# Reading an antibody interface, side chain by side chain

Our target was a polymerase nucleotidyl transferase domain-containing protein.

Target sequence: MERIAYFKSPERFVREMKEHIYKVVKEFEIYIFGSAVRGDYSPGLSDIDVAIVSDEFKDRDKKLQVYDLLFEKYFHTPFEFHILTKRQWEFYRRFIGDDLVKV

Starting antibody Fv, numbered sequentially along each chain: VH: QVQLVQSGAEVKKPGSSVKVSCKASGGNFLLAYHHWVRQAPGQGLEWIGRIIVNEDDLNYNQKFKGRATITADKSTSTAYMELSSLRSEDTAVYYCARRSVLDRRSILYWGQGTLVTVSS VL: QIQLTQSPSSLSASVGDRVTITCSASSSVGSVYWYQQKPGKAPKAWIYYASKLASGVPSRFSGSGSGTDYTLTISSLQPEDFATYYCQQFNFRSLTFGGGTKVEIK

Co-folded model of the target and the binder:
């Protein structure tokens, strides 16, 4: 898969990720943020940031299970995963502002 | 314009511990990967571990199994790496290296290095 | 766990020579970064995203590659280019360095 293809349609891949994550986490929200949302994706761009948000991630074992699941399928892609509680996501929101998309 | 300033050189005896600091200015301390990397004399770069401060998310190279502890102080924008049970082979320059989550180029910015010498 | 293997581990070349160093990943990676390090100094970002020159890097440097195989090329070696060059990749939750290639002026 060419790197640019991930940047052109990141939401498609994130919807696929949701199906895998539901096997481990009952309730979560998922967001794309950063340069992929702003549309400034060129070959020199950084990664596509994805936030997976649930208070179930207060359980470290669940957090690690989701990391392992995502690593197995997406480790060679430009996706960067942030597995967060609602409080941790609130901190990210202060700096991200409106440069996000809920999927 | 990220600047990383590390604590000064240290001489330690085998079996002791060392804690190296890395004060960051510029950029977003919370939305960053704070890596620690060391380099023994005449050797290559060896990753020790990293912290993502906002996530309280740590990952360590298995080689440093229980000996390395990475922490951060949000109020002073300072990352720390502590290495315990020191041996002579731990003699190295220790670097902090930082990558911002929002930096389009994902470039690592390096501290100046801290020489830790372990000798009897 | 992705391993990066650099080749050669060292080389000696004359000013004006074309130098090519390689970085092989044990499995496909998204991209590779290159750093230049001179003795006693921290590494400097040199090439990012496999082929983009960092600020201030002379145009005689180039990078290429994709998947598992990446190269750094110096088209006409200059005295200031002797250094050790490291490839690096960001892996999911970690980072990995190649073993380094020391470039010495003959």
């Amino acid at each position: 898969m060419e790197r640019i293809a991930y940047f052109k349609s990141p939401e498609r891949f994130v919807r696929e990720m949701k199906e895998h994550i539901y096997k481990v986490v009952k309730e979560f929200e998922i967001y794309i943020f950063g340069s992929a949302v702003r549309g400034d994706y060129s070959p020199g761009l950084s990664d596509i940031d994805v936030a997976i948000v649930s208070d179930e991630f207060k359980d470290r074992d669940k957090k690690l299970q989701v990391y392992d699941l995502l690593f197995e399928k997406y480790f060679h892609t430009p996706f960067e995963f942030h597995i967060l509680t609602k409080r941790q996501w609130e901190f990210y929101r202060r700096f991200i502002g409106d440069d996000l998309v809920k999927v | 314009q990220v600047q990383l300033v590390q604590s000064g050189a240290e001489v330690k005896k085998p079996g002791s511990s060392v804690k190296v600091s890395c004060k960051a200015s510029g950029g977003n301390f919370l939305l960053a990967y704070h890596h620690w990397v060391r380099q023994a004399p005449g050797q290559g770069l060896e990753w020790i571990g990293r912290i993502i401060v906002n996530e309280d998310d740590l990952n360590y190279n298995q080689k440093f199994k229980g000996r390395a502890t990475i922490t951060a102080d949000k109020s002073t924008s300072t990352a720390y790496m502590e290495l315990s049970s020191l041996r002579s082979e731990d003699t190295a320059v220790y670097y902090c290296a930082r990558r911002s989550v929002l930096d389009r180029r994902s470039i690592l910015y390096w501290g100046q290095g801290t020489l830790v010498t372990v000798s009897s | 766990q992705i391993q990066l293997t650099q080749s050669p581990s060292s080389l000696s070349a004359s000013v004006g020579d074309r130098v090519t160093i390689t970085c092989s990943a044990s499995s496909s990676v998204g991209s590779v970064y290159w750093y230049q390090q001179k003795p006693g100094k921290a590494p400097k970002a040199w090439i990012y995203y496999a082929s983009k020159l960092a600020s201030g890097v002379p145009s005689r440097f180039s990078g290429s590659g994709s998947g598992t195989d990446y190269t750094l090329t110096i088209s006409s070696l200059q005295p200031e280019d002797f250094a050790t060059y490291y490839c690096q990749q960001f892996n999911f939750r970690s980072l990995t360095f190649g073993g380094g290639t020391k470039v010495e002026i003959k």

Nothing here was measured in a laboratory; every structure and binding effect is a computational prediction.

## Trial 1: Light-chain F92V + R93N

We began in CDR-L3, with light-chain F92V + R93N. F92 nestled among the target's Y67, L70, F71 and F81, while R93 leaned on that same Y67. The pair was expected to weaken binding, so the starting design remained the running best. The variant could not be placed reliably, but valine was plausibly too small for this hydrophobic patch.

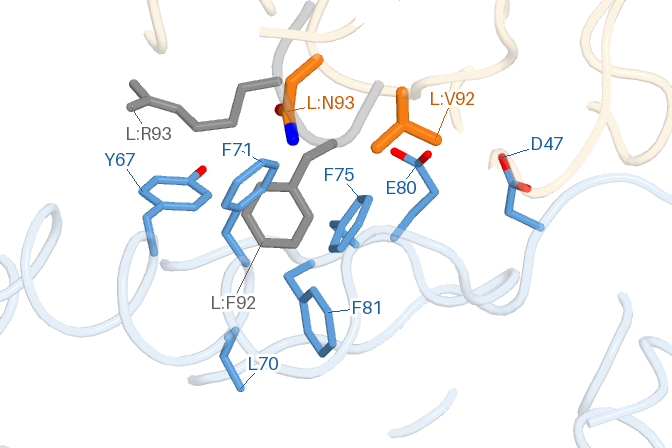
Light-chain F92V + R93N laid onto the earlier pose near target Y67, L70, F71 and F81, with old side chains gray, new ones orange and target residues blue. In every panel, a dashed line is a polar contact in that particular model; a bond that most other predictions lack is treated as absent in the text.

## Trial 2: Light-chain S28R + G30S

Next came light-chain S28R + G30S in CDR-L1, where S28 grazed target F75 and H76, and G30 grazed target R3 and H76. In the prediction, this variant looked like a better binder than the running best, and both mutations were carried forward. R28 hydrogen-bonded to the backbone of target M1, while S30 extended its light contact to target T77 and P78. Either might have steadied the loop.

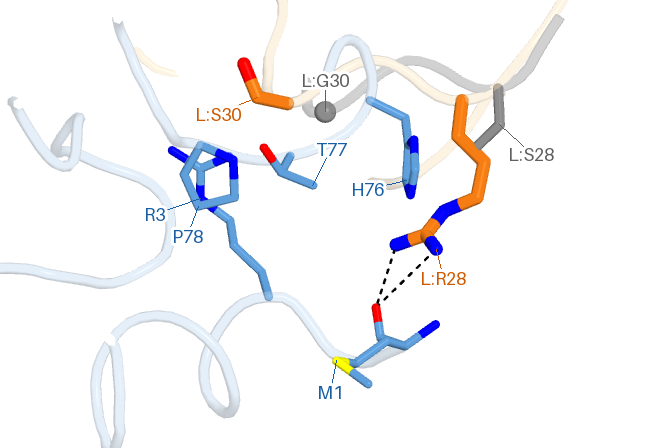
Light-chain S28R + G30S beside target M1, R3, H76, T77 and P78.

## Trial 3: Light-chain S51R + F92N

Light-chain S51R + F92N changed a CDR-L2 serine with no lasting target contact and the phenylalanine resting on target Y67, F71 and F81. Judging by the computation, the pair probably impaired binding, and it was dropped. R51 found no partner, and N92 kept only target Y67. The likely cost was trading a broad hydrophobic ring for a small polar amide.

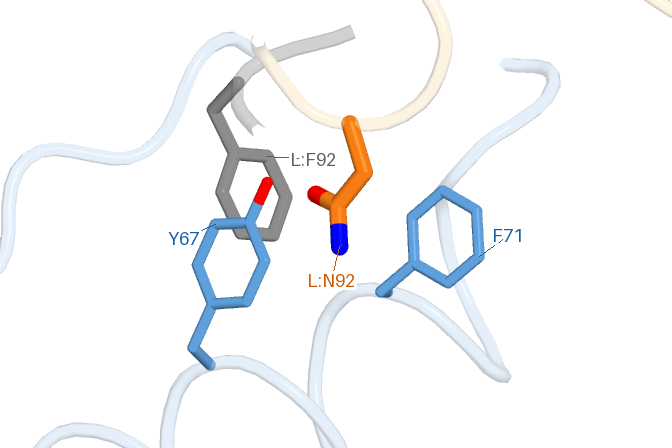
Light-chain F92N near target Y67 and F71, with the old binder laid onto the new pose.

## Trial 4: Heavy-chain L31H + light-chain Y48H

Heavy-chain L31H + light-chain Y48H introduced two histidines. L31, in CDR-H1, lay against target F91, Y92 and F95; Y48, in the framework, skimmed target L45. Modeling suggested that the binder lost a great deal of affinity, and the running best stood. H31 kept the same aromatic neighbors, but H48 had no steady contact and the pose shifted. Perhaps histidine was too polar for that greasy surface, although the framework mutation could also have mattered.

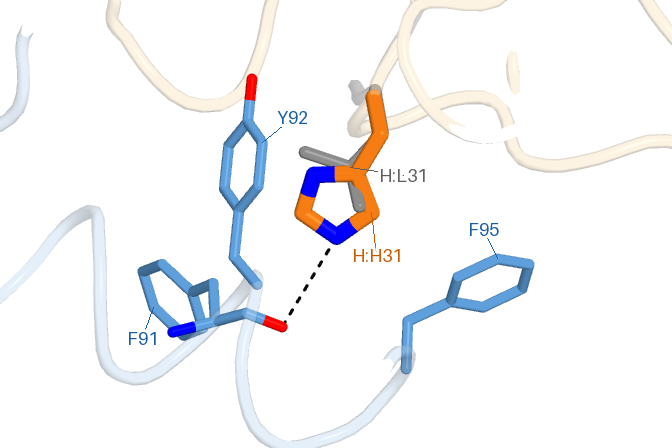
Heavy-chain L31H against target F91, Y92 and F95.

## Trial 5: Heavy-chain E55Y + light-chain V29A

That brought us to heavy-chain E55Y + light-chain V29A. E55, in CDR-H2, formed a salt bridge with target K63, hydrogen-bonded to target Y67 and Y92, and touched target L84. V29, in CDR-L1, just reached target H76. These mutations were expected to weaken binding severely, and neither was kept. No dependable pose emerged. A bulky, neutral ring may have disrupted the glutamate's polar network, or alanine may have loosened CDR-L1.

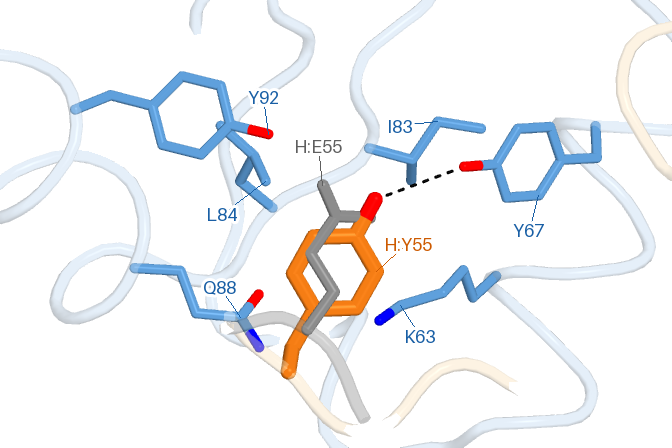
Heavy-chain E55Y among target K63, Y67, L84, Q88 and Y92.

## Trial 6: Heavy-chain N54Y + light-chain S30Y

Heavy-chain N54Y + light-chain S30Y replaced two small polar residues. N54, in CDR-H2, hydrogen-bonded to the target's Q88 backbone and rested on its F91; S30 brushed target R3 and H76 through P78. The variant looked like a far worse binder than the running best in the model, and was set aside. Its placement was uncertain, so crowding by either tyrosine is only a guess.

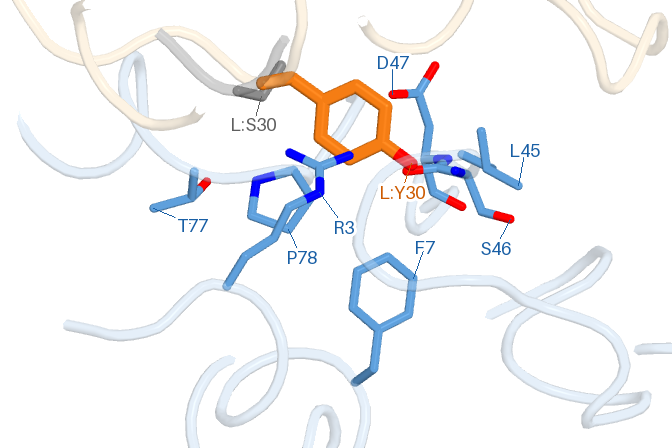
Light-chain S30Y laid onto the earlier pose near target R3, D47, T77 and P78.

## Trial 7: Heavy-chain Y33L + light-chain N91T

Then came heavy-chain Y33L + light-chain N91T. Y33, in CDR-H1, hydrogen-bonded to target E80, and N91, in CDR-L3, made glancing contact with target F71. By the prediction, the pair probably impaired binding badly, and it went no further. There was no trustworthy structure to inspect. Leucine has no hydroxyl to offer a carboxylate, which suggests a cause without clearing the threonine.

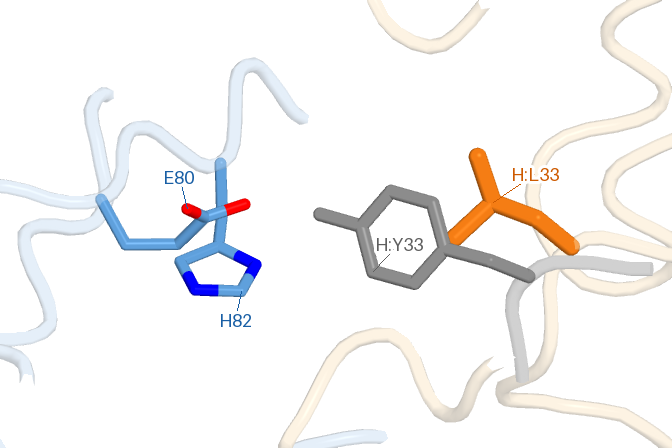
Heavy-chain Y33L beside target E80 and H82.

## Trial 8: Light-chain R28S + A54V

Light-chain R28S + A54V removed the arginine bonded to the target's M1 backbone and enlarged a CDR-L2 alanine with no steady contact. Modeling suggested that the binder retained about the same affinity, and the running best was unchanged. S28 only grazed target F75 and H76, and V54 stayed unengaged. Think back to trial 2: if the arginine was dispensable, light-chain G30S was the likelier source of that gain.

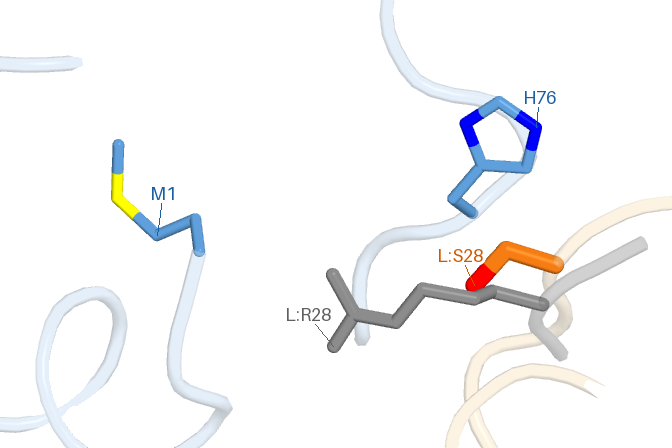
Light-chain R28S near target M1 and H76.

## Trial 9: Heavy-chain D57E + light-chain R93S

Heavy-chain D57E + light-chain R93S altered two charged residues. D57, in CDR-H2, formed salt bridges with target R60 and K63; R93 paired with target D68 and lay along target F71. The combination was expected to weaken binding greatly and was discarded. The model could not settle on a pose. Serine gave up the arginine's charge and reach, while glutamate's extra carbon may have misplaced an otherwise suitable charge.

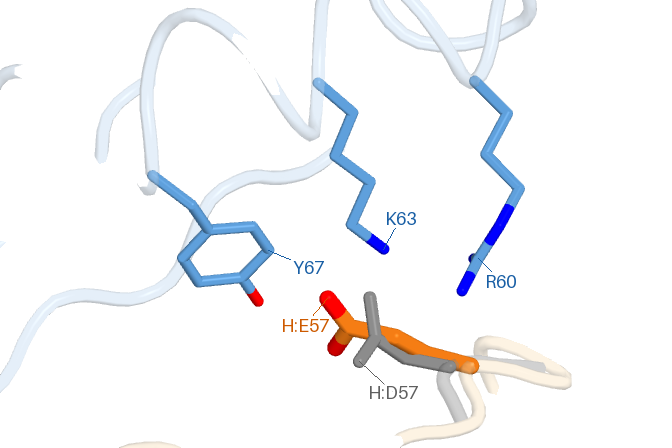
Heavy-chain D57E laid onto the earlier pose near target R60, K63 and Y67.

## Trial 10: Heavy-chain L102H + light-chain F92Y

What about heavy-chain L102H + light-chain F92Y? L102, in CDR-H3, lightly touched target F33 and F95, and F92 sat against target Y67, F71 and F81. Computationally, this variant looked like a much worse binder than the running best, which stayed in place. With no reliable pose, we can only infer a reason: both mutations brought polar groups to hydrophobic surfaces, where shedding water is costly without a hydrogen-bond partner.

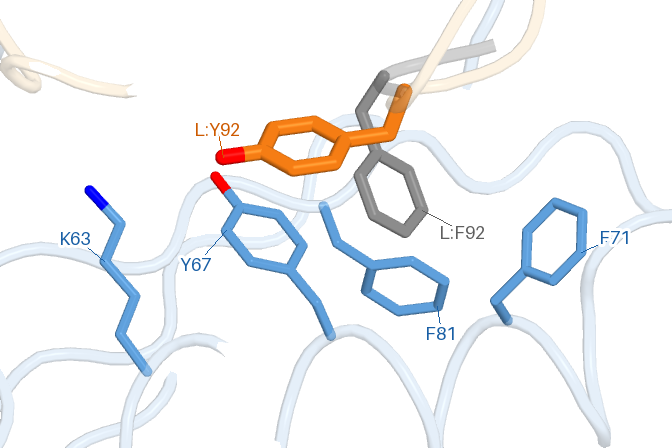
Light-chain F92Y laid onto the earlier pose near target K63, Y67, F71 and F81.

## Trial 11: Light-chain S30K + N91I

Light-chain S30K + N91I revisited the serine skimming target R3 and H76 through P78, and the asparagine at the edge of target F71. The model indicated that the pair probably impaired binding, so it was not retained. Yet K30 gained a salt bridge with target E80 and a hydrogen bond to the target's F79 backbone, while I91 settled onto target F71. These attractive-looking contacts did not explain the result.

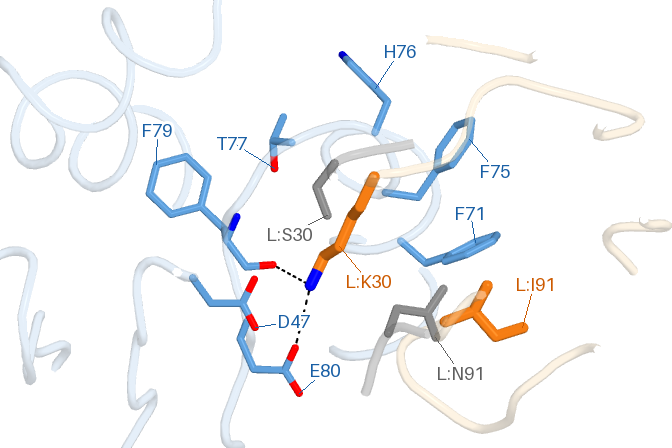
Light-chain S30K + N91I near target F71, H76, F79 and E80.

## Trial 12: Heavy-chain V101I + S106K

In CDR-H3, heavy-chain V101I + S106K lengthened a valine resting on target Y92 and a serine just within reach of target D47. Modeling suggested that the binder gained a great deal of affinity, and this became the running best. I101 spanned target H82 and Y92. K106 ran alongside target D47 and formed salt bridges with target D49 and E80. Fuller packing and a positive charge in an acidic cluster both made sense, though their contributions could not be separated.

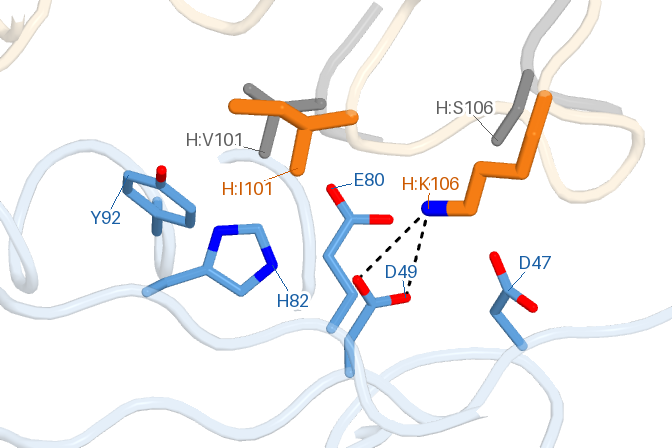
Heavy-chain V101I + S106K among target D47, D49, E80, H82 and Y92.

## Trial 13: Heavy-chain L31I + light-chain K52Y

Heavy-chain L31I + light-chain K52Y followed. L31 contacted target F91, Y92 and F95, and K52, in CDR-L2, lay against target L45. The pair was expected to weaken binding and was left behind. I31 kept the leucine's neighbors, while Y52 met target R3, P43 and G44 instead of L45. Elsewhere, hydrogen bonds to target M1, Y67 and Q88 disappeared as other contacts formed, hinting at a less favorable overall fit.

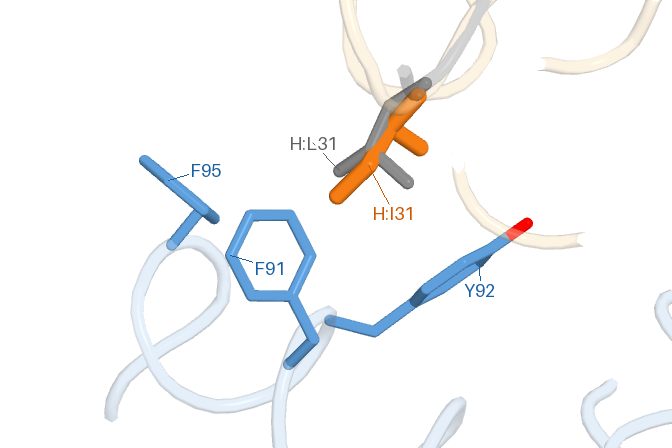
Heavy-chain L31I against target F91, Y92 and F95.

## Trial 14: Heavy-chain R104K + light-chain R28N

Heavy-chain R104K + light-chain R28N replaced two arginines. R104, in CDR-H3, brushed target S35, L45 and S46, and R28 hydrogen-bonded to the target's M1 backbone. The modeled variant looked like neither a better nor a worse binder than the running best, and was not adopted. K104 formed a salt bridge with target D40; N28 merely skimmed target F75 and H76. Either the changes offset each other, or neither contact counted for much.

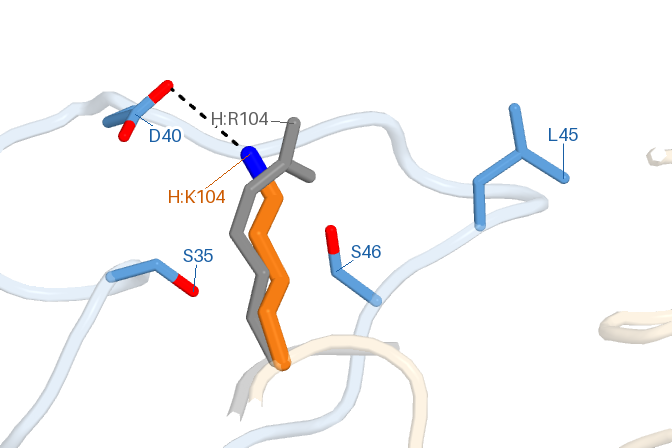
Heavy-chain R104K near target S35, D40, L45 and S46.

## Trial 15: Heavy-chain R105E + light-chain F90R

Next was heavy-chain R105E + light-chain F90R. R105, in CDR-H3, had no stable target contact, while F90, in CDR-L3, faintly touched target D47 and E80. According to the prediction, the pair probably improved binding, and both were carried forward. E105 remained unengaged, but R90 formed salt bridges with target D47 and E80, as heavy-chain K106 let go of them and kept target D49. Arginine plausibly suited these acids better than phenylalanine, though an indirect contribution from E105 remained possible.

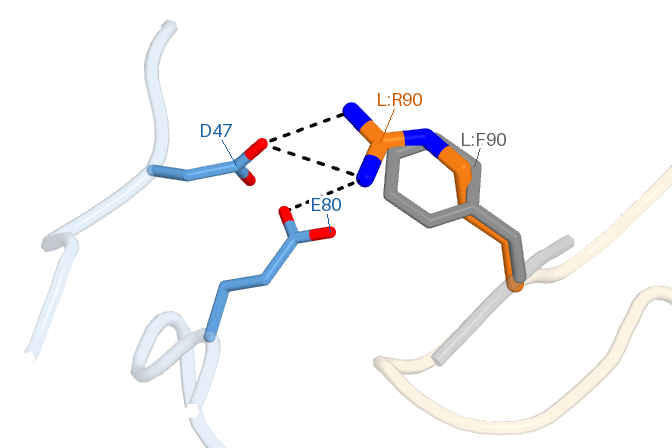
Light-chain F90R beside target D47 and E80.

## Trial 16: Light-chain S31E + N91F

Light-chain S31E + N91F changed a CDR-L1 serine grazing target R3 and the asparagine that by now rested on target F71. Modeling suggested that the binder suffered a large loss of affinity, so the running best held. E31 formed a salt bridge with target R3 but also sat near the negative charge of target D47. The new phenylalanine covered target F71 and F75. Charge repulsion, or strain from the larger ring, may have outweighed the added contacts.

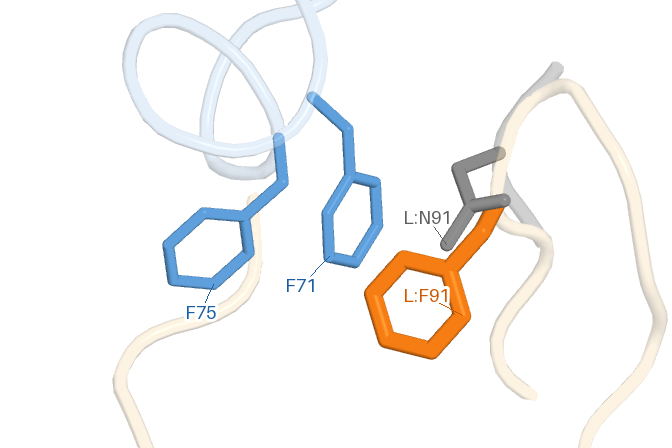
Light-chain N91F against target F71 and F75.

## Trial 17: Light-chain R28S + F92W

Light-chain R28S + F92W returned to familiar positions. R28 contacted target M1 and H76, and F92 fitted against target Y67, L70, F71, E80 and F81. The pair was expected to leave binding about as it was, and the running best was kept. S28 lost the hydrogen bond to target M1, while W92 preserved the ring's contacts and added target F75. The patch apparently had room for a larger aromatic, with no evident reward.

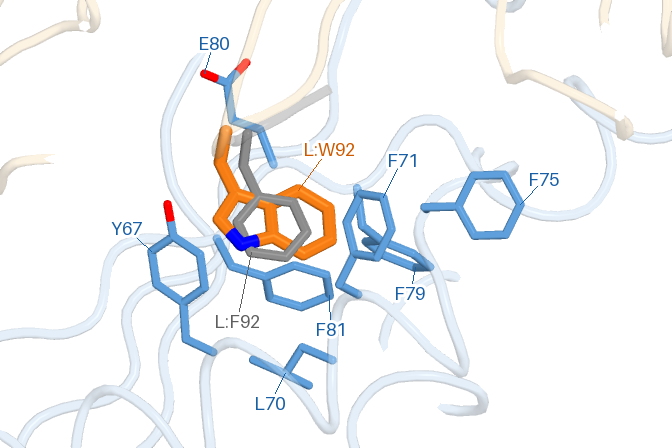
Light-chain F92W among target Y67, L70, F71, F75, E80 and F81.

## What this target wants from a binder

The best design overall came from trial 15 and was predicted to bind far better than the start. It carried heavy-chain V101I + R105E + S106K and light-chain S28R + G30S + F90R.

Its sequence: VH: QVQLVQSGAEVKKPGSSVKVSCKASGGNFLLAYHHWVRQAPGQGLEWIGRIIVNEDDLNYNQKFKGRATITADKSTSTAYMELSSLRSEDTAVYYCARRSILDREKILYWGQGTLVTVSS VL: QIQLTQSPSSLSASVGDRVTITCSASSRVSSVYWYQQKPGKAPKAWIYYASKLASGVPSRFSGSGSGTDYTLTISSLQPEDFATYYCQQRNFRSLTFGGGTKVEIK

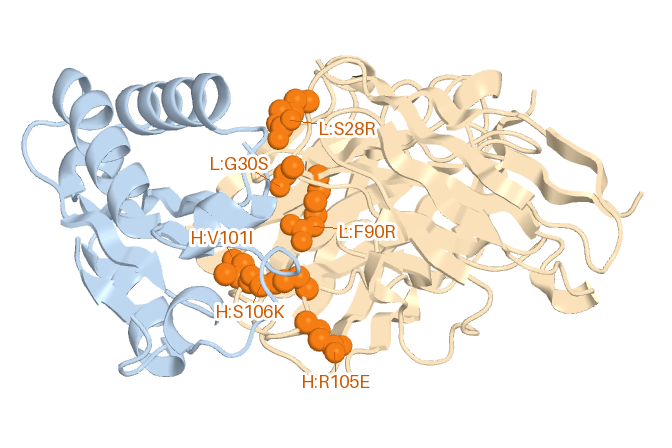
The whole final complex, with the target pale blue, the binder pale orange and side chains that differ from the start as orange spheres.

So what should you take away? The mutations came in pairs, so preferences at single positions are inferences. Above all, the predictions favored positive charge facing the target's acidic D47, D49 and E80, supplied by heavy-chain R99 and K106 and light-chain R90, with heavy-chain Y33 adding a hydrogen bond.

They also favored hydrophobic side chains on the target's aromatic surfaces: phenylalanine or tryptophan at light-chain 92 against target Y67, F71 and F81, and heavy-chain L31, I101 and L102 around target Y92 and F95. In heavy-chain CDR-H2, they favored keeping polar N54 by target Q88, and acidic E55 and D57 near target Y92 and K63. Light-chain 30 did best as a small serine, whereas light-chain 28 tolerated change.

On this evidence, avoid polar replacements at the hydrophobic positions, a small residue at light-chain 92, large ones at light-chain 30, and an acid next to target D47. Be cautious, too, about replacing light-chain N91 or R93: every variant that did so was predicted to bind worse, even when it made new contacts.